Minibinder variants against a Chitinophagaceae DUF4259 protein

The target was a DUF4259 domain-containing protein from Chitinophagaceae. Its binding site was a largely acidic surface of helices and loops that took in the N-terminus and several hydrophobic side chains.

Target sequence: MGSWGFTNFDNDTAQDFVAEVEEGGIDRIVSAIEVIKSIDEDAYLDSDLCAEALAAIEYIATAKGHMAEDFPEDAEDWVNAHKAQLQIIRGIVVKCQQAIDRIKNNSELKDLWEETEDFENWKKVLDDLNTRIS

Starting design, an 83-residue minibinder: SKEEEEKRKIIVRELFALYRVIKPLFKEPLEKSGGSKEFQEKYHDFSKEFIRKWRDLLKEDPSPGKLEKGKEEAEEEVKKFLQ

Structure prediction before any mutation:
Amino acid sequence: MGSWGFTNFDNDTAQDFVAEVEEGGIDRIVSAIEVIKSIDEDAYLDSDLCAEALAAIEYIATAKGHMAEDFPEDAEDWVNAHKAQLQIIRGIVVKCQQAIDRIKNNSELKDLWEETEDFENWKKVLDDLNTRIS
Amino acid sequence: SKEEEEKRKIIVRELFALYRVIKPLFKEPLEKSGGSKEFQEKYHDFSKEFIRKWRDLLKEDPSPGKLEKGKEEAEEEVKKFLQ
Repeated sequence: MGSWGFTNFDNDTAQDFVAEVEEGGIDRIVSAIEVIKSIDEDAYLDSDLCAEALAAIEYIATAKGHMAEDFPEDAEDWVNAHKAQLQIIRGIVVKCQQAIDRIKNNSELKDLWEETEDFENWKKVLDDLNTRIS
Repeated sequence: SKEEEEKRKIIVRELFALYRVIKPLFKEPLEKSGGSKEFQEKYHDFSKEFIRKWRDLLKEDPSPGKLEKGKEEAEEEVKKFLQ
């Protein structure tokens, strides 16, 4: 994945995910979040899966009224049209929090950011997202 | 300063661009390993050392010629690792 910043839509994987949600709907968001738990904690968690999950969680946060500053403008109408459905997904907040924690502490994406001067900024983005979905 | 912050952002962008070159070369071997813990640890160690090396080189000289050389060396290092 190519990245140009540390926020959750500053990468090409997240931008492609926006188009995939337009096609696949709510199921695409739910599957992106749920796949994180399906990867054993001692297995390598792929950075593209991390980026897709974080983008999906930003959709959940936006549906709860806590939109990120860089949330894609083209996706806002879609979220507003599906807001009620996004809000009633059983257990989604816990799944989001578990995914954020796994990505932040044990993932390929963490390993890449850990070697940069923006690691603390990246962690703050994830902590903020965790708060916004709570 | 503002110039130093922008230089830092450029270096981060170039590091991810270099990683984008090497990651596809590892995709098939990682899948074929079937989640082999030993292979994942070796890949993890290799990618950490690669990122650290090129972060330090880019801090010294972030010029476009450095990036092109970095892409060529990354491909060769990955080939050696996979042999």

Helix 1 of the binder faced the target's Met1, Leu112 and Trp113 and the acidic residues around them, while helix 2 ran from the target's Tyr44 to Glu117. All structures and effects described here came from computational prediction, and none was measured. Each mutant was made from the best design at that point, called the reference, and compared with it.

Compared with the reference, the Q40A mutant showed essentially no change in predicted affinity. Gln40, on binder helix 2, had rested against the target's Tyr44 and hydrogen-bonded to its backbone. Alanine lost that bond and only grazed the tyrosine, which suggested that the glutamine contributed little. The edit was not kept.

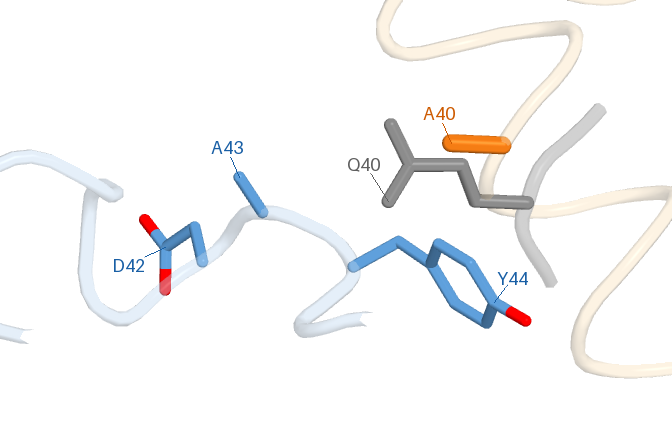
Q40A near target Asp42, Ala43 and Tyr44, with the old side chain in gray, the new one in orange and target residues in blue. Here and below, any dashes link polar atoms that lie close in one sampled model; only those that persist from model to model count as bonds in the text.

After K59H, the binder was predicted to bind about as before. Lys59 on helix 2 had formed a salt bridge with the target's Glu117, whereas histidine simply lay against that residue. The charge pair appeared dispensable, as exposed salt bridges often are, and the reference stayed the same.

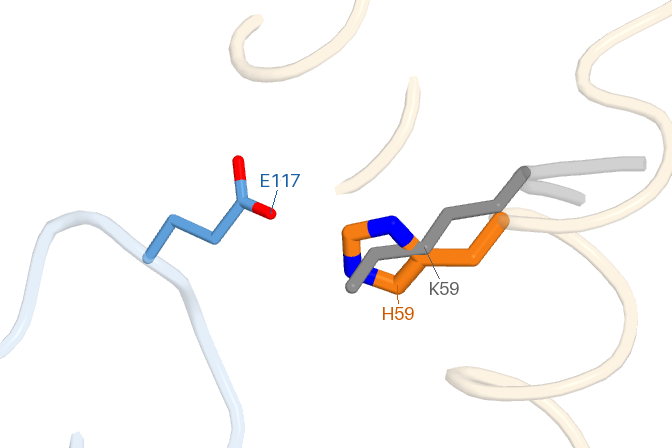
K59H beside target Glu117.

Y19I came out neutral for predicted binding and was set aside. Tyr19 on binder helix 1 had contacted the target's Glu108 and Leu112 and made a hydrogen bond to the glutamate. Isoleucine kept only the contact with Leu112. Either the tyrosine's bond was worth little, or hydrophobic contact with the leucine made up for it.

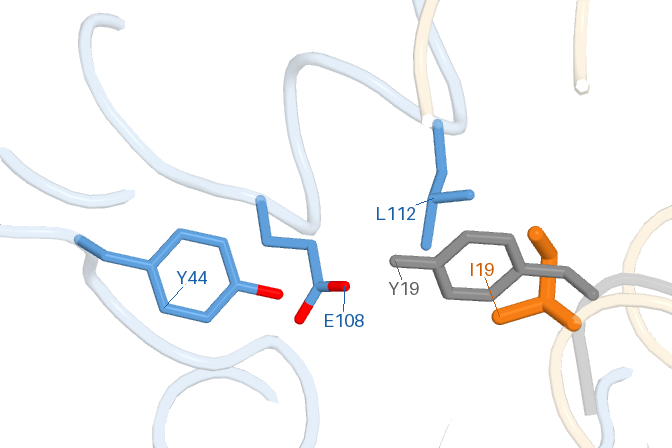
Y19I with target Tyr44, Glu108 and Leu112.

Relative to the reference, the binder carrying S47D showed a loss of predicted affinity. The binder's Ser47, on helix 2, had made no consistent contact with the target, and the mutant could not be placed reliably, so contacts did not explain the loss. One possibility was that the added carboxylate was repelled by the target's nearby Glu108. Serine stayed.

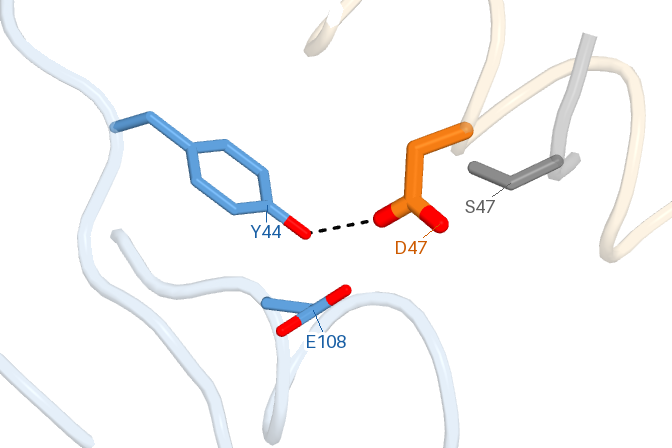
S47D near target Tyr44 and Glu108.

After K23N, the binder was expected to bind far more loosely. Lys23 on helix 1 had reached into an acidic cluster on the target, forming salt bridges with Asp46, Asp48 and Glu108 and a hydrogen bond to the target's Ser47. The mutant had no dependable modelled binding mode. Asparagine, being shorter and uncharged, probably could neither reach these carboxylates well nor offset their charge, and the edit was dropped.

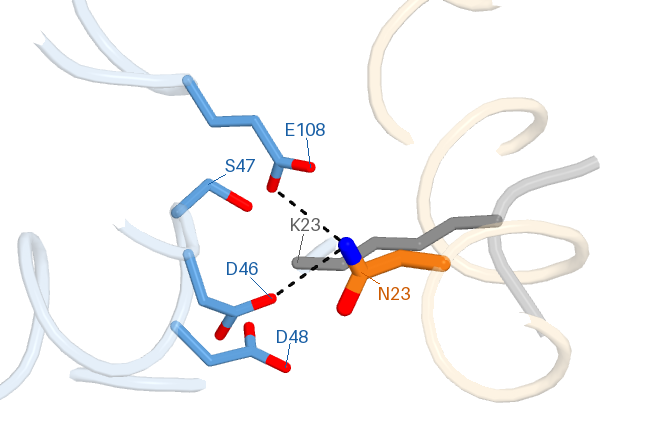
K23N among target Asp46, Ser47, Asp48 and Glu108.

F16Y was a heavy loser for predicted binding and was also dropped. Phe16 on binder helix 1 had nestled among the target's Met1, Ser3, Leu112 and Trp113. With tyrosine, the arrangement of the complex became uncertain. Since the edit added only a hydroxyl, the likely reading was that this mostly nonpolar pocket had no room or no hydrogen-bond partner for it.

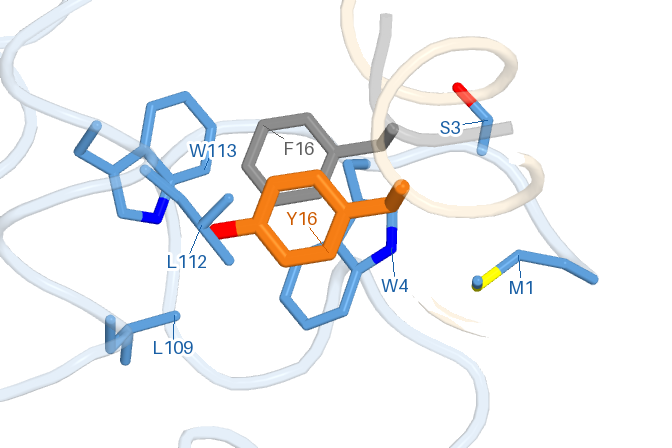
F16Y with target Met1, Ser3, Trp4, Leu109, Leu112 and Trp113.

Against the reference, the Q40L mutant showed about the same computed affinity. Like alanine, leucine gave up the hydrogen bond to the backbone of the target's Tyr44 and hardly reached that residue. Extra hydrophobic bulk seemed to offer nothing at this tolerant position, so the binder kept Gln40.

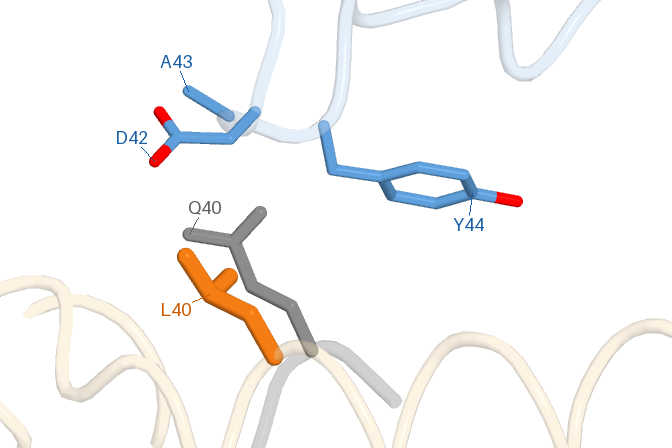
Q40L near target Asp42, Ala43 and Tyr44.

With I51S, the binder was predicted to bind more loosely. Ile51 on helix 2 had leaned on the target's Leu112 and Glu115. No trustworthy placement emerged for the mutant, but a small polar serine would plausibly have left bare the surface that isoleucine had covered. The edit was discarded.

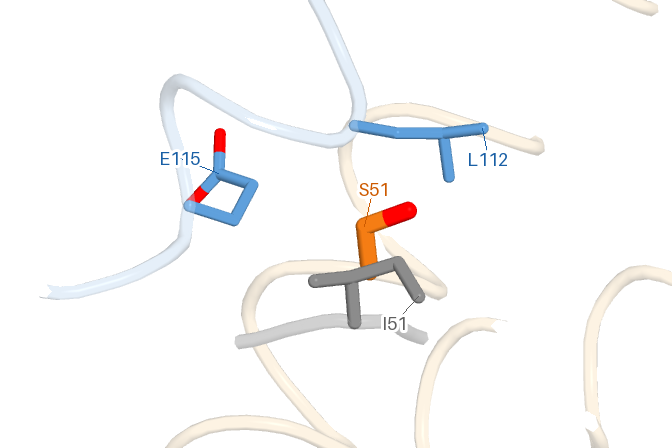
I51S beside target Leu112 and Glu115.

H44F counted as neutral for modelled binding. His44 on binder helix 2 had touched the target's Tyr44 and Asp111 and hydrogen-bonded to the aspartate. Phenylalanine retained only the tyrosine contact, which implied that a ring against the target's Tyr44 served about as well without the polar bond. The reference was unchanged.

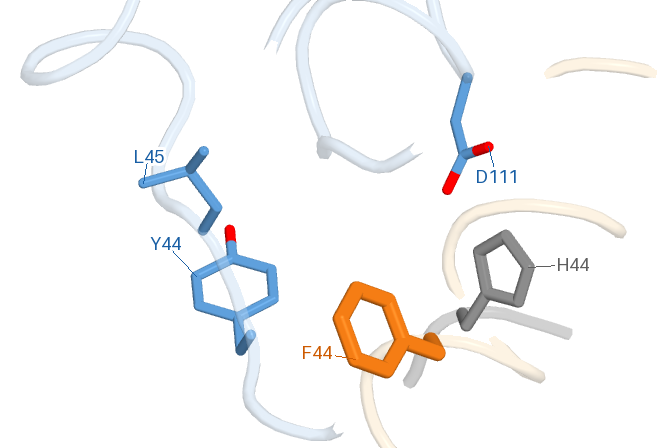
H44F with target Tyr44, Leu45 and Asp111.

In comparison with the reference, the binder carrying Y19H showed a large gain in predicted affinity. Histidine made the same contacts as tyrosine, hydrogen-bonding to the target's Glu108 and sitting against Glu108 and Leu112. Elsewhere, the binder's Arg55 gained close contact with the target's Glu115. These small differences did not readily explain so large a gain. Given that isoleucine had been neutral, a compact ring that could still bond to the glutamate may have fitted best. This mutant became the reference.

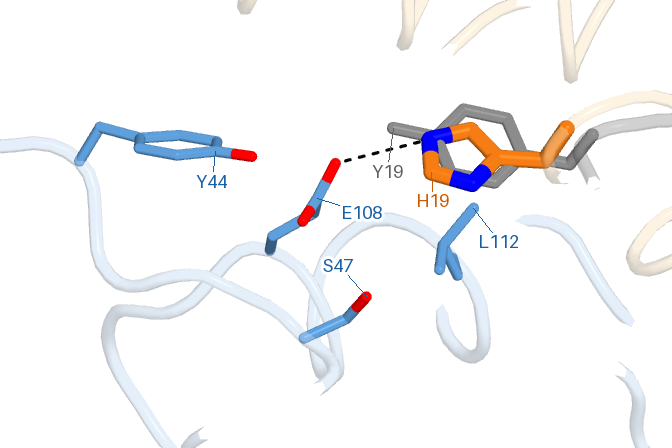
Y19H with target Tyr44, Ser47, Glu108 and Leu112.

After R20P, modelled binding was much weaker. Arg20 on binder helix 1 had lain along the target's Met1 and formed a salt bridge with Asp12, whereas proline only brushed Met1. Hydrogen bonds from binder Lys23 to target Ser47 and from binder Tyr43 to target Glu108 also disappeared. Proline lacks the backbone NH that a helix relies on, so it may have distorted helix 1 as well as removing a useful charge. Arginine was retained.

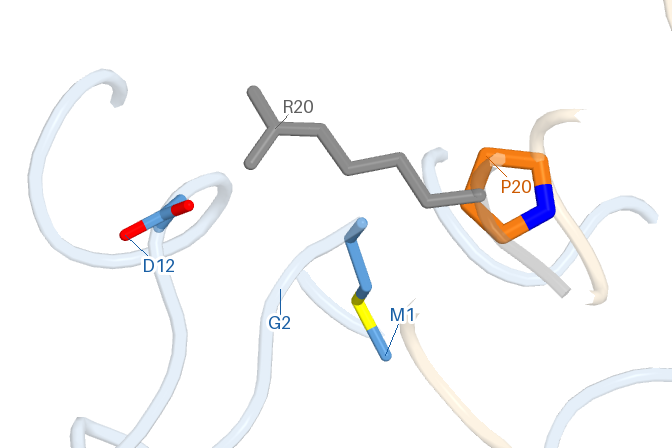
R20P near target Met1, Gly2 and Asp12.

Y43T was neither a winner nor a loser for predicted binding. Tyr43 on binder helix 2 had contacted the target's Tyr44 and Glu108, with a hydrogen bond to the latter, and threonine made no lasting contact at all. The tyrosine may have been redundant because the binder's His19 and Lys23 already engaged that glutamate. The edit was not carried forward.

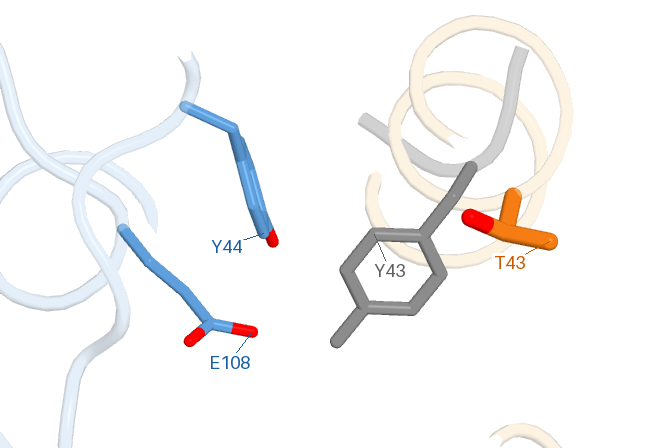
Y43T beside target Tyr44 and Glu108.

Set against the reference, the K48L mutant gained predicted affinity. Lys48 on binder helix 2 had paired with the target's Glu114 in the starting design, but in the reference it lay against Asp111 and formed a salt bridge there. Leucine kept that contact without the charge pair, and binder Ile51 lost touch with target Leu112. The contacts alone did not account for the gain, though leucine favors helices and may have been cheaper to bury than lysine. The new reference carried Y19H and K48L.

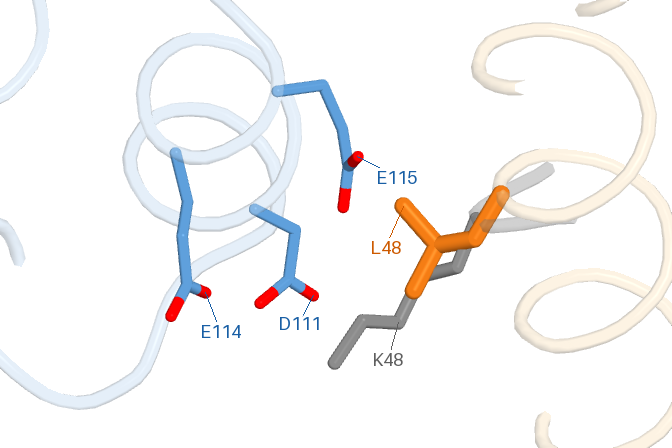
K48L with target Asp111, Glu114 and Glu115.

After R52L, the binder was expected to hold the target far more loosely. Arg52 on helix 2 had rested on the target's Glu115 and formed a salt bridge with it. Leucine still touched the glutamate but could not pair with its charge. Binder Ile51 also lost contact with that glutamate, and binder Lys59 lost its salt bridge to target Glu117, suggesting that the arginine held this stretch of helix in place. The edit was rejected.

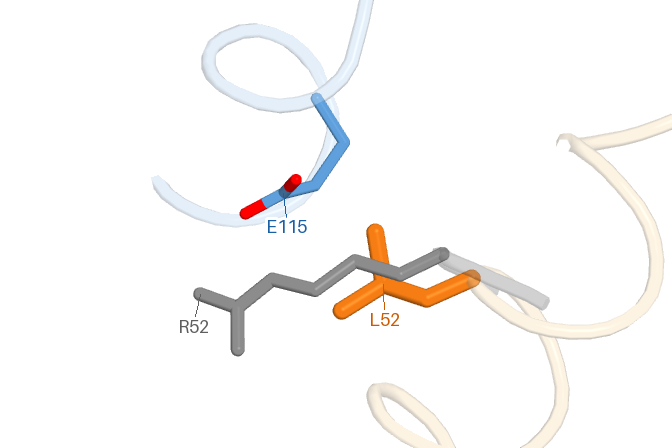
R52L beside target Glu115.

H44R was a big winner for predicted binding. In the reference, the binder's His44 had contacted and hydrogen-bonded to the target's Tyr44 and Asp111. Arginine kept only the contact with the tyrosine, so no new bond explained the result. Phenylalanine had made that same contact without benefit, although in an earlier reference, which hinted that charge mattered. A guanidinium group can stack on an aromatic ring and is also attracted to an acidic surface at longer range. This mutant became the reference.

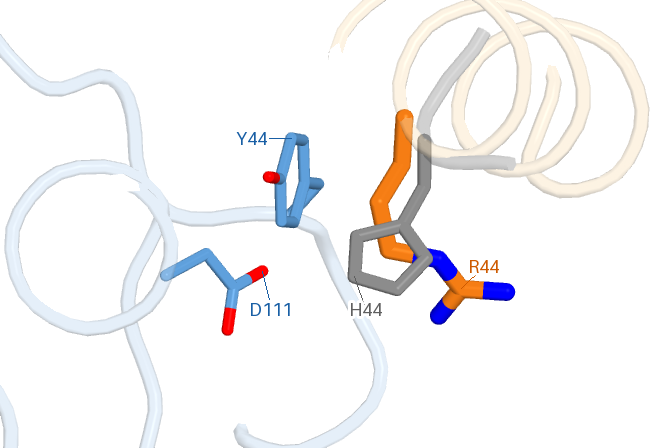
H44R with target Tyr44 and Asp111.

Compared with that reference, the binder carrying R8N showed no real change in computed affinity. Arg8 on helix 1 had lain against the target's Glu117 and Asp118, forming a salt bridge with Glu117. Asparagine made a hydrogen bond to Asp118 instead, apparently an adequate substitute at this end of the interface. The edit was not adopted.

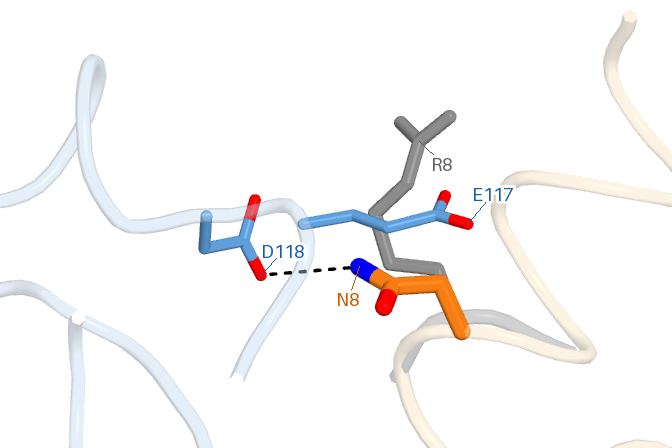
R8N near target Glu117 and Asp118.

The best design overall combined Y19H, K48L and H44R. It was predicted to bind far better than the starting design, and its interface was modelled with confidence.

Final sequence: SKEEEEKRKIIVRELFALHRVIKPLFKEPLEKSGGSKEFQEKYRDFSLEFIRKWRDLLKEDPSPGKLEKGKEEAEEEVKKFLQ

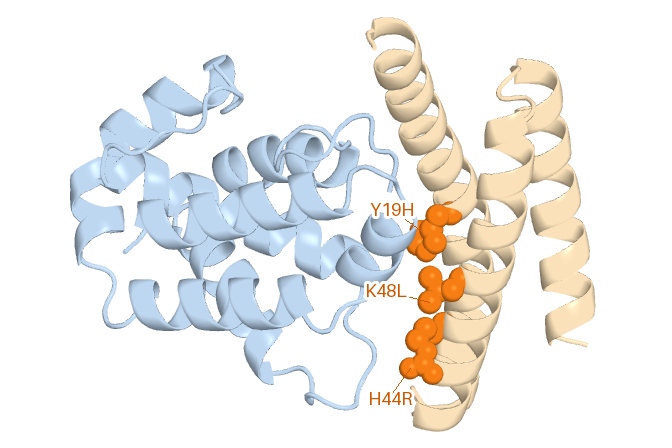
The whole final complex, with the target in pale blue, the binder in pale orange and the side chains changed by Y19H, H44R and K48L as orange spheres.

Overall, the predictions favored a binder that set a snug hydrophobic anchor among positive charges matched to the target's carboxylates. On binder helix 1, that meant Phe16 in the pocket formed by target Met1, Leu112 and Trp113, Lys23 in the cluster of target Asp46, Asp48 and Glu108, and a compact hydrogen-bonding histidine at position 19. Binder Arg20 opposite target Asp12 probably helped too, although it was compared only with proline. On helix 2, they favored arginine at 44 against target Tyr44, leucine at 48, a bulky nonpolar side chain at 51, and arginine at 52 paired with target Glu115. Binder positions 8, 40, 43 and 59 tolerated the replacements tried. The changes to avoid, by these predictions, were a hydroxyl on the ring at 16, proline at 20, an acid at 47, a small polar residue at 51, and loss of the positive charge at 23 or 52.